# Fitting a nanobody to ThiS

How does a binder cover greasy side chains and exposed backbone while accommodating the charges around them? This site, built from strands, loops and a helix, poses that problem. The target is the sulfur carrier protein ThiS from an uncultured Bilophila species.

Target sequence: MPDPETPVPRDGRFLVDGQPHEAFMNITVNGEITVCSEGATLLDLILRLGLSPEKIVVERNRDIVPAGTFAETALQDGDSLELLQFVGGG

Starting nanobody: QVQLQESGGGLVQAGGSLRLSCAASGGIDSTYVMGWFRQAPGKEREFVAASAGGFVRTYYADSVRGRFTISRDNAKNTVYLEMNSLKPEDTAVYYCAAVRIFFVTPTNPDEYDFWGQGTQVTVSS

Structure prediction before any mutation:
């Protein structure tokens, strides 16, 4: 199902010659815009950044993401992520 | 084999305009970020503008916002940088760069895998 084309709103997903096209999203990671593919998970991001999932706390859109659920947490366009590395009692 | 070829650089007086082009080959398509960076002598490469995906997700350095416009023609695998109101501070070698989208910060040159050879832009007073 193609998204309508408009001059103002944009998304990274559209059909080309009737074929699905890979969709992309903007997320914000610790204040910086990051581009990723639709379907990416929080665990994918954590590993891409070289971080240890057991040593971080993640706030997604002001909500804490429970530890151990990162692989099942699908990212969405416009997600605001704050990753805080756990350093001894913090 | 991915290759990027810049063109359109040259000498221009302050206040003038130039349009840079970057032709991509070797499998670059709408799954890539394509961007422009520049490097003046004695300085680090700095971000200028980028276009992510096959459409109009665009990003600009504050120093060029409102003066430069990036656009992309995915049918020709070409990205353009239209530069207006040029200043002597814009003098630099301009590089086209590309990377497959996998958690990419478009403003960070260290994240780009493919680079052109550069085209010189010189803005005289």
């Amino acid at each position: 199902m193609p998204d309508p084309e408009t001059p103002v709103p944009r998304d990274g997903r559209f059909l080309v010659d009737g074929q699905p096209h890979e969709a992309f999203m903007n997320i914000t990671v610790n204040g910086e815009i990051t581009v990723c593919s639709e379907g990416a998970t929080l665990l994918d991001l954590i590993l891409r950044l070289g971080l240890s999932p057991e040593k971080i706390v993640v706030e997604r859109n002001r909500d804490i993401v429970p530890a151990g659920t990162f692989a099942e947490t699908a990212l969405q366009d416009g997600d605001s992520l704050e990753l805080l590395q756990f350093v001894g009692g913090g | 084999q991915v290759q990027l070829q810049e063109s359109g650089g040259g000498l221009v007086q302050a206040g003038g305009s130039l349009r840079l082009s970057c032709a991509a080959s070797g499998g670059i398509d709408s799954t890539y970020v394509m961007g422009w960076f520049r490097q003046a002598p004695g300085k680090e490469r700095e971000f200028v503008a980028a276009s992510a995906g096959g459409f109009v997700r665009t990003y600009y350095a504050d120093s060029v916002r409102g003066r430069f416009t990036i656009s992309r023609d995915n049918a020709k695998n070409t990205v353009y940088l239209e530069m207006n109101s040029l200043k002597p501070e814009d003098t630099a070698v301009y590089y086209c760069a590309a990377v497959r989208i996998f958690f990419v910060t478009p403003t960070n040159p260290d994240e780009y895998d493919f680079w052109g050879q550069g085209t010189q832009v010189t803005v005289s007073s």

Every structure and binding outcome here is computed, not measured. Numbering runs sequentially along each chain, without an antibody scheme. Each round edits the reference, the best design so far. Edited residues are always the nanobody's, and their contact partners the target's.

## Around the target's strands

We begin with Thr31Lys and Pro106Leu. In CDR1, Thr31 rests on Phe24; in CDR3, Pro106 rests on Val35. What is the verdict? Strongly detrimental, by prediction. Leu106 still meets Val35, but Lys31 finds no steady partner and the pose shifts. Neither edit can be blamed alone.

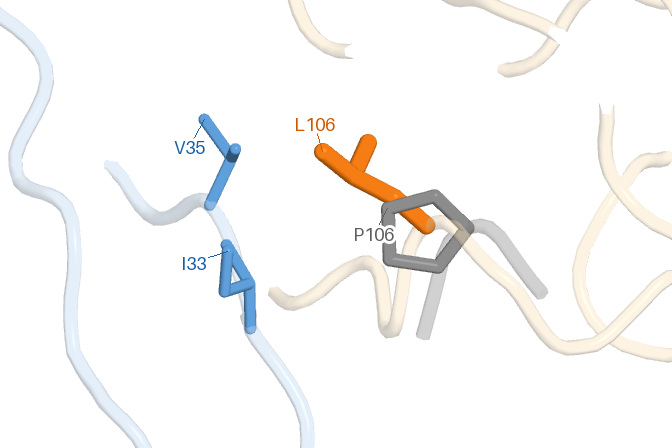
Pro106Leu near target Ile33 and Val35, with the old side chain gray, the new one orange and target residues blue. Each close-up shows one of several predicted models, with close polar atoms joined by dashes; only those that persist from model to model count as bonds in the text.

Next come Tyr59Phe, Phe102Leu and Val104Thr. Tyr59, in CDR2, hydrogen-bonds to Asn26 and touches Ile33, while the backbones of Phe102 and Val104 bond to Arg48 and Val35, respectively. Do these edits help or harm predicted binding? They harm it badly. The pose moves and Thr104 keeps its bond, but those from 59 and 102 disappear, a plausible cost.

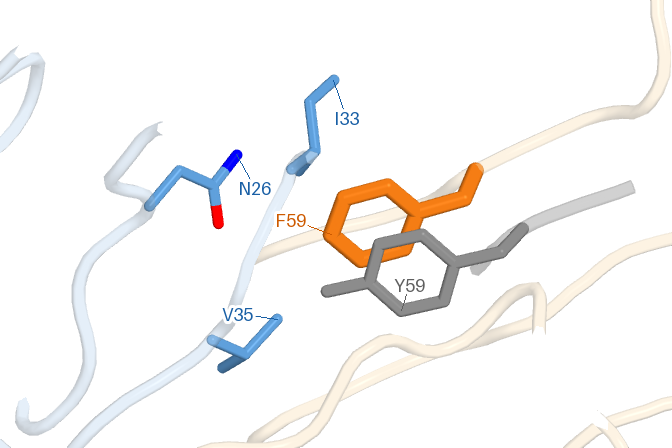
Tyr59Phe beside target Asn26, Ile33 and Val35.

Now take Ser30Val, Tyr59Trp and Thr105Ser. Ser30 grazes Phe24, Tyr59 holds Asn26, and Thr105 brushes Glu32 through Thr34. Which should bind more tightly, variant or reference? The reference, by far. The variant has no reliable pose, so crowding by tryptophan is only a guess.

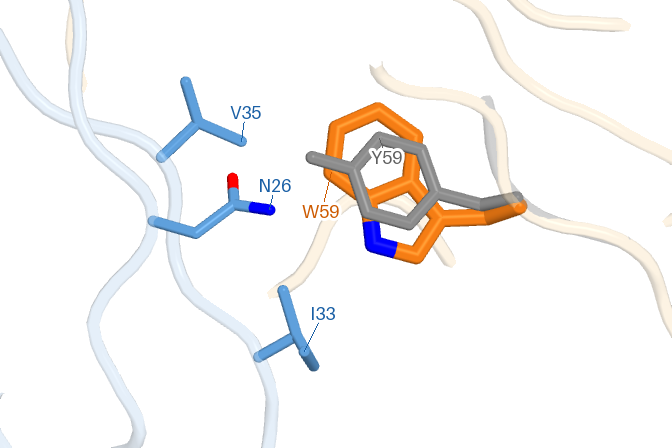
Tyr59Trp, overlaid on the earlier pose, near target Asn26, Ile33 and Val35.

Ala52 and Pro106 both lean on Val35. What is the verdict on Ala52Thr with Pro106Ser? Very detrimental, as modelled. No convincing pose emerges; perhaps hydroxyls make poor neighbours for this greasy valine.

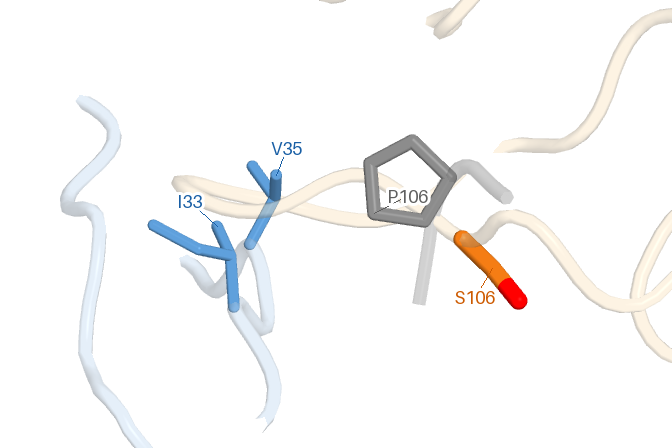
Pro106Ser, overlaid on the earlier pose, near target Ile33 and Val35.

## CDR3 and its surroundings

Consider Thr31Arg, Phe55Arg and Ile101Lys. Thr31 touches Phe24, Phe55 skims Asp11, and Ile101 covers Phe24, Val35 and Cys36. Do they help or harm? They harm predicted binding. In a shifted pose, Arg31 meets Glu22 and Arg55 pairs with Asp17, but Lys101 leaves the hydrophobic patch, which probably suits a charge poorly. The nanobody's backbone bonds from Phe102 to Arg48 and Phe103 to Val35 also break.

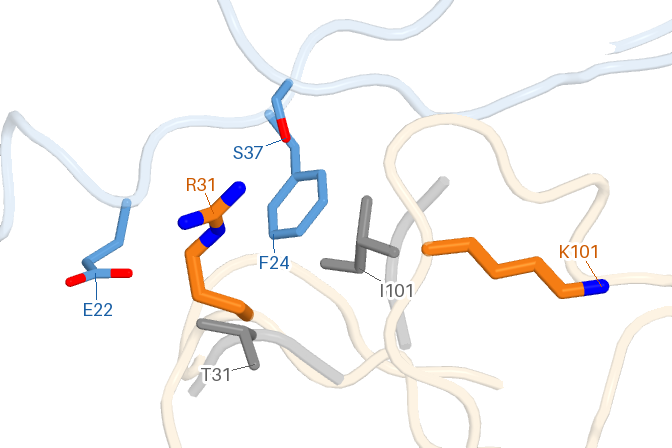
Ile101Lys and Thr31Arg near target Glu22, Phe24 and Ser37, with the old binder overlaid on the new pose.

Phe102 lies against Arg48, while Phe103 nestles among Ile27, Cys36, Ala40, Leu45, Leu75 and their neighbours. Which should bind better, the reference or Phe102Tyr with Phe103Val? The reference, by a wide margin. The variant cannot be placed reliably, likely because valine is too small for that pocket, though the tyrosine may contribute.

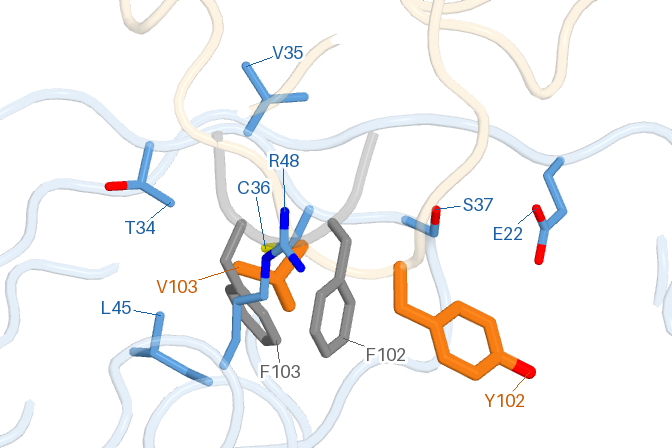
Phe103Val and Phe102Tyr near target Val35, Cys36, Leu45 and Arg48.

What is the verdict on Val56Gly, Phe102Asp and Pro106Leu, where Val56 has no steady partner, Phe102 meets Arg48 and Pro106 meets Val35? Beneficial, by prediction, and all three enter the reference. Asp102 keeps the backbone bond to Arg48 and adds a salt bridge. Leu106, which has the amide hydrogen proline lacks, gains a backbone bond with Ile33. Either could explain the gain; Gly56 still has no steady contact.

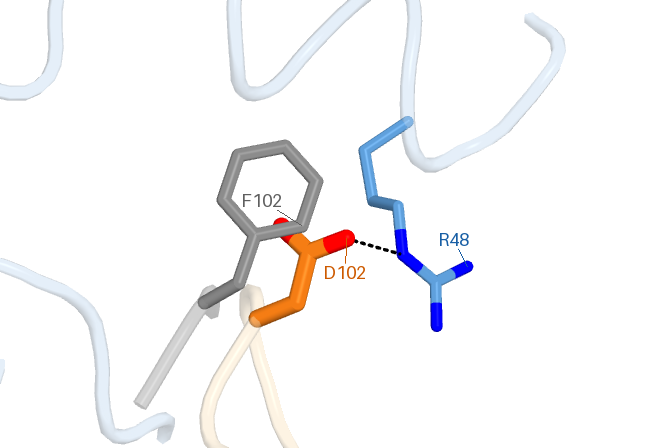
Phe102Asp beside target Arg48.

Try Tyr59Asp, Thr105Val and Thr107Asp. Tyr59 bonds to Asn26, Thr105 rests on Glu32, and Thr107 grazes that glutamate. Help or harm? Harm, the prediction says. Asp59 loses steady contact, Val105 only brushes the strand, and Leu106 loses its bond with target Ile33. Asp107 sits near Glu32, so repulsion is a likely contributor.

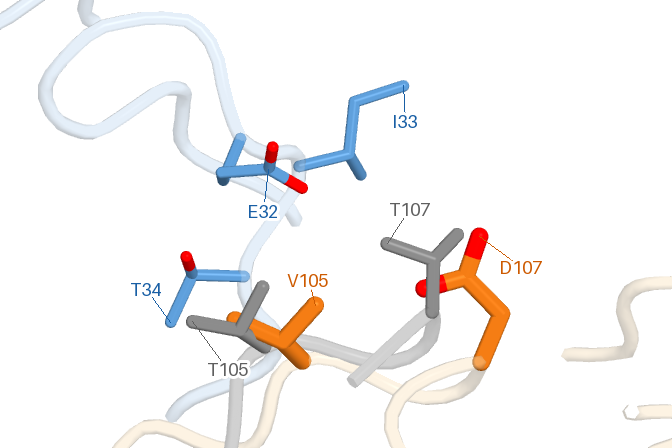
Thr105Val and Thr107Asp along target Glu32, Ile33 and Thr34.

Ser30 skims Phe24, and Val104 pairs backbones with Val35. Does Ser30Gly with Val104Pro bind more tightly than the reference? No, the reference is predicted to be tighter. Both contacts survive, although nanobody Phe55 slips off target Ala23. The contacts do little to explain this one.

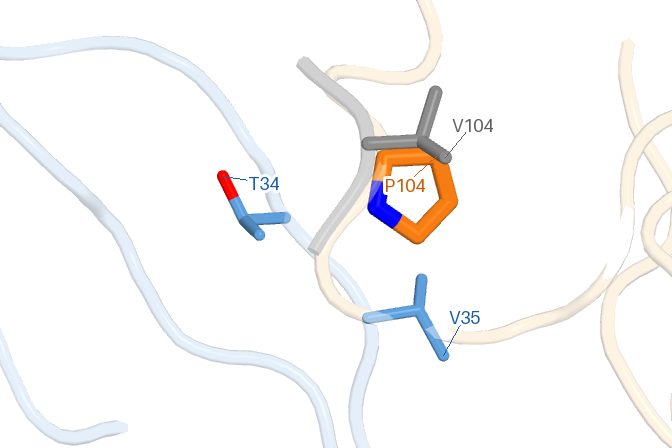
Val104Pro beside target Thr34 and Val35.

## Across the binding loops

Now for Phe55Arg and Thr107Met. Here Phe55 lies on His21 and Ala23, and Thr107 grazes Glu32. The verdict? Predicted to be beneficial, so both are carried forward. Yet Arg55 merely brushes Val16, and Met107 merely brushes Ile33. Such light contacts leave the gain unexplained.

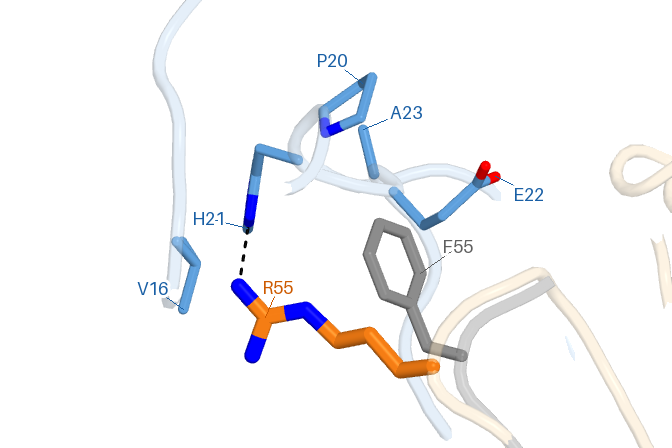
Phe55Arg near target Val16, His21, Glu22 and Ala23.

Asp102 forms a salt bridge with Arg48, while Met107 skims Ile33. Do Asp102Phe and Met107Ser help or harm? They do great harm to computed binding. Ser107 gains a hydrogen bond to Glu32, but Phe102 only leans on Arg48, with neither salt bridge nor backbone bond. Losing these probably outweighs the gain.

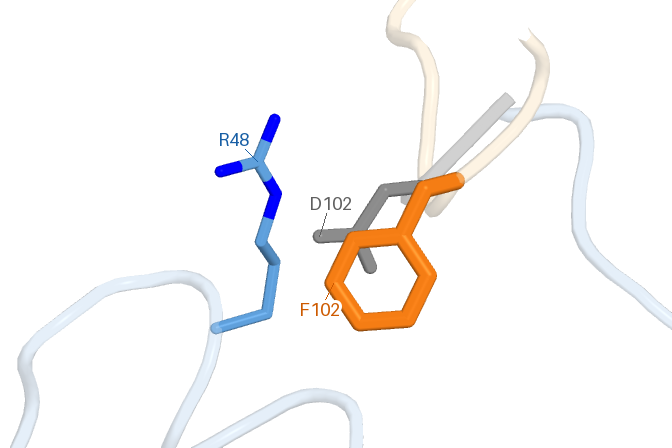
Asp102Phe beside target Arg48.

Take Thr31Lys, Val33Leu and Tyr59Asp. Thr31 touches Phe24, the nanobody's Val33 has no steady partner, and Tyr59 bonds to Asn26. Which design should bind more tightly? The variant, which becomes the reference. Lys31 lies against Glu22, Leu33 grazes Val35, and Asp59 keeps the Asn26 bond. Elsewhere, nanobody Ala52 reaches Phe24 and Arg55 pairs backbones with Glu22, suggesting a better-seated CDR2. Thr31Lys and Tyr59Asp each appeared in a losing round, so context seems to matter.

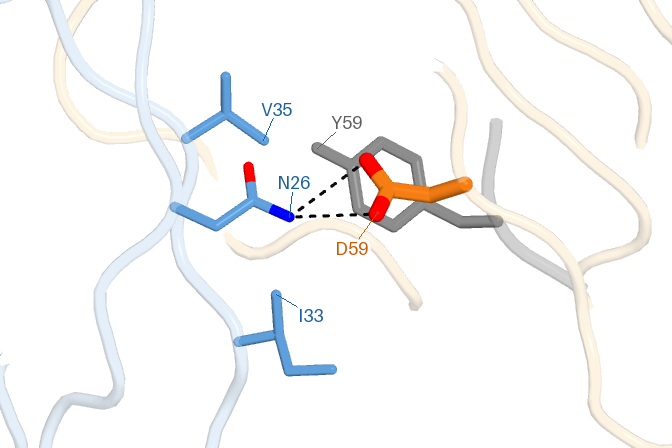
Tyr59Asp near target Asn26, Ile33 and Val35.

Asp102 holds Arg48, Phe103 fills the pocket, and Leu106 lies along Ile33 and Val35. What is the verdict on Asp102Ala, Phe103Lys and Leu106Ile? Severely detrimental, by prediction, with no trustworthy pose. Alanine cannot form a salt bridge, and lysine would bury a charge among hydrocarbons; either could be responsible.

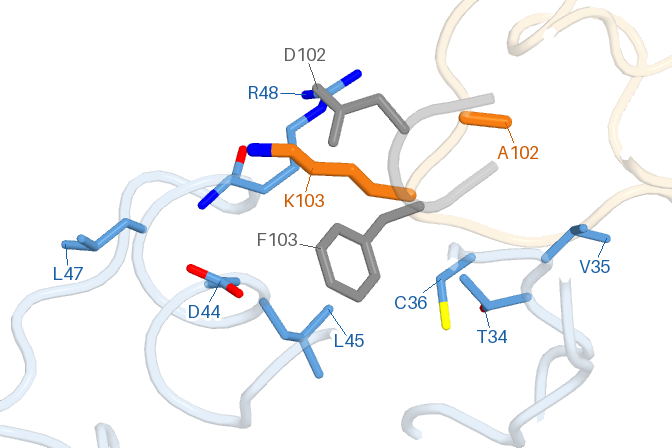
Phe103Lys and Asp102Ala, overlaid on the earlier pose, near target Val35, Asp44, Leu45 and Arg48.

By now Arg55 lies across Phe14, His21 and Ala23 and bonds to Glu22, while Val104 pairs with Val35. Do Arg55Tyr and Val104His help or harm? They sharply harm predicted binding. His104 keeps its backbone bond, but Tyr55 retains only Phe14. The nanobody's bonds from Asp59 to Asn26 and Leu106 to Ile33 also go, suggesting a wider loosening.

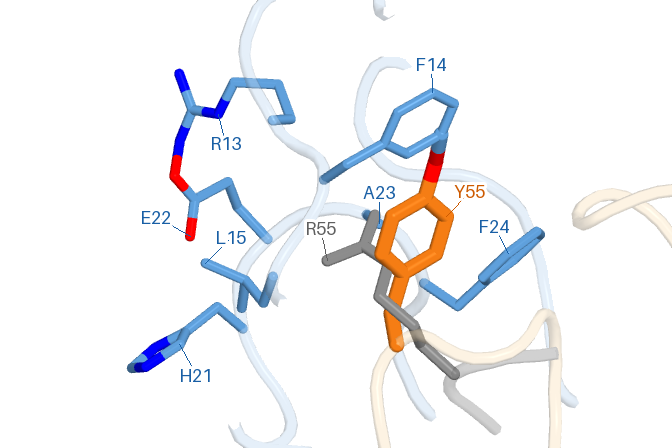
Arg55Tyr near target Phe14, His21, Glu22 and Ala23.

Leu33Val and Arg55Phe restore starting residues where Leu33 grazes Val35 and Arg55 holds the Glu22 loop. Which should bind better, variant or reference? The reference, by a long way; the variant has no dependable pose. Both residues worked in earlier designs, so the other edits may have come to depend on one or both replacements.

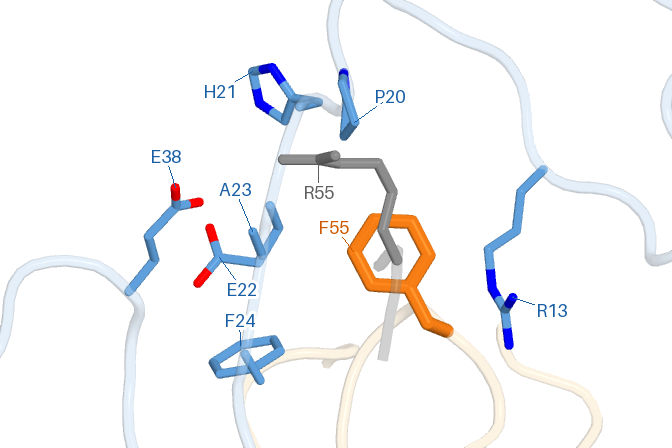
Arg55Phe near target His21, Glu22, Ala23 and Phe24.

Arg55 lines that same loop, and Phe103 occupies the pocket beside Leu45. What is the verdict on Arg55Lys with Phe103Leu? Strongly detrimental, as computed, again without a credible pose. Charge and greasiness are preserved, so shape probably matters at one or both positions.

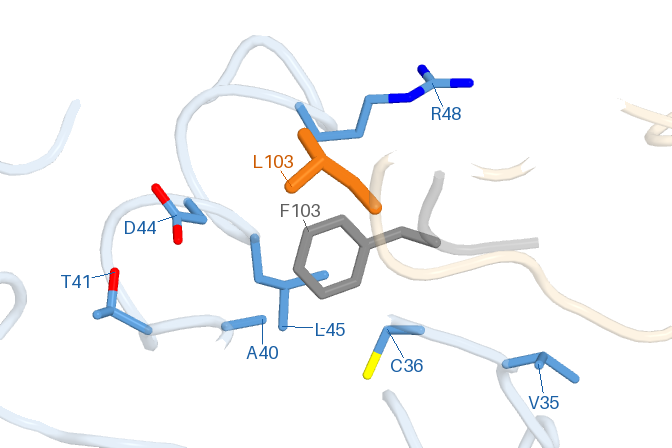
Phe103Leu, overlaid on the earlier pose, near target Val35, Cys36, Leu45 and Arg48.

## What the site asks for

The best design comes from round twelve, carrying Thr31Lys, Val33Leu, Phe55Arg, Val56Gly, Tyr59Asp, Phe102Asp, Pro106Leu and Thr107Met. It is predicted to bind far better than the start, with a confidently modelled interface.

Final nanobody: QVQLQESGGGLVQAGGSLRLSCAASGGIDSKYLMGWFRQAPGKEREFVAASAGGRGRTDYADSVRGRFTISRDNAKNTVYLEMNSLKPEDTAVYYCAAVRIDFVTLMNPDEYDFWGQGTQVTVSS

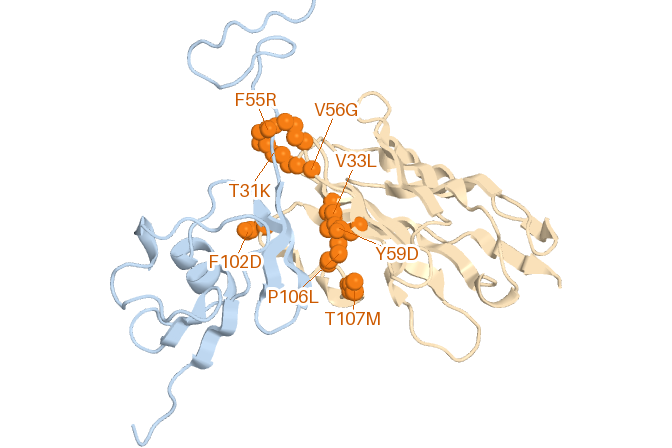
The final complex, target pale blue and nanobody pale orange, with side chains that differ from the start as orange spheres.

So what do the predictions favor? With edits always grouped, each preference is an inference. At the centre, they favor the nanobody's Phe103 in the hydrophobic pocket, Ile101 on the greasy patch beside it, and Asp102 against target Arg48. Backbone bonds from nanobody positions 103, 104 and 106 fasten CDR3 to target Val35 and Ile33, with valine preferred at 104 and leucine at 106.

At the rim, they favor the nanobody's Lys31 and Arg55 along the target's Glu22 loop, small Ala52 against Phe24, a hydrogen-bonding side chain at 59 for Asn26, and the unedited Arg57 paired with Asp77. They disfavor shrinking or charging nanobody residue 103, a charge at 101, and an acid facing target Glu32.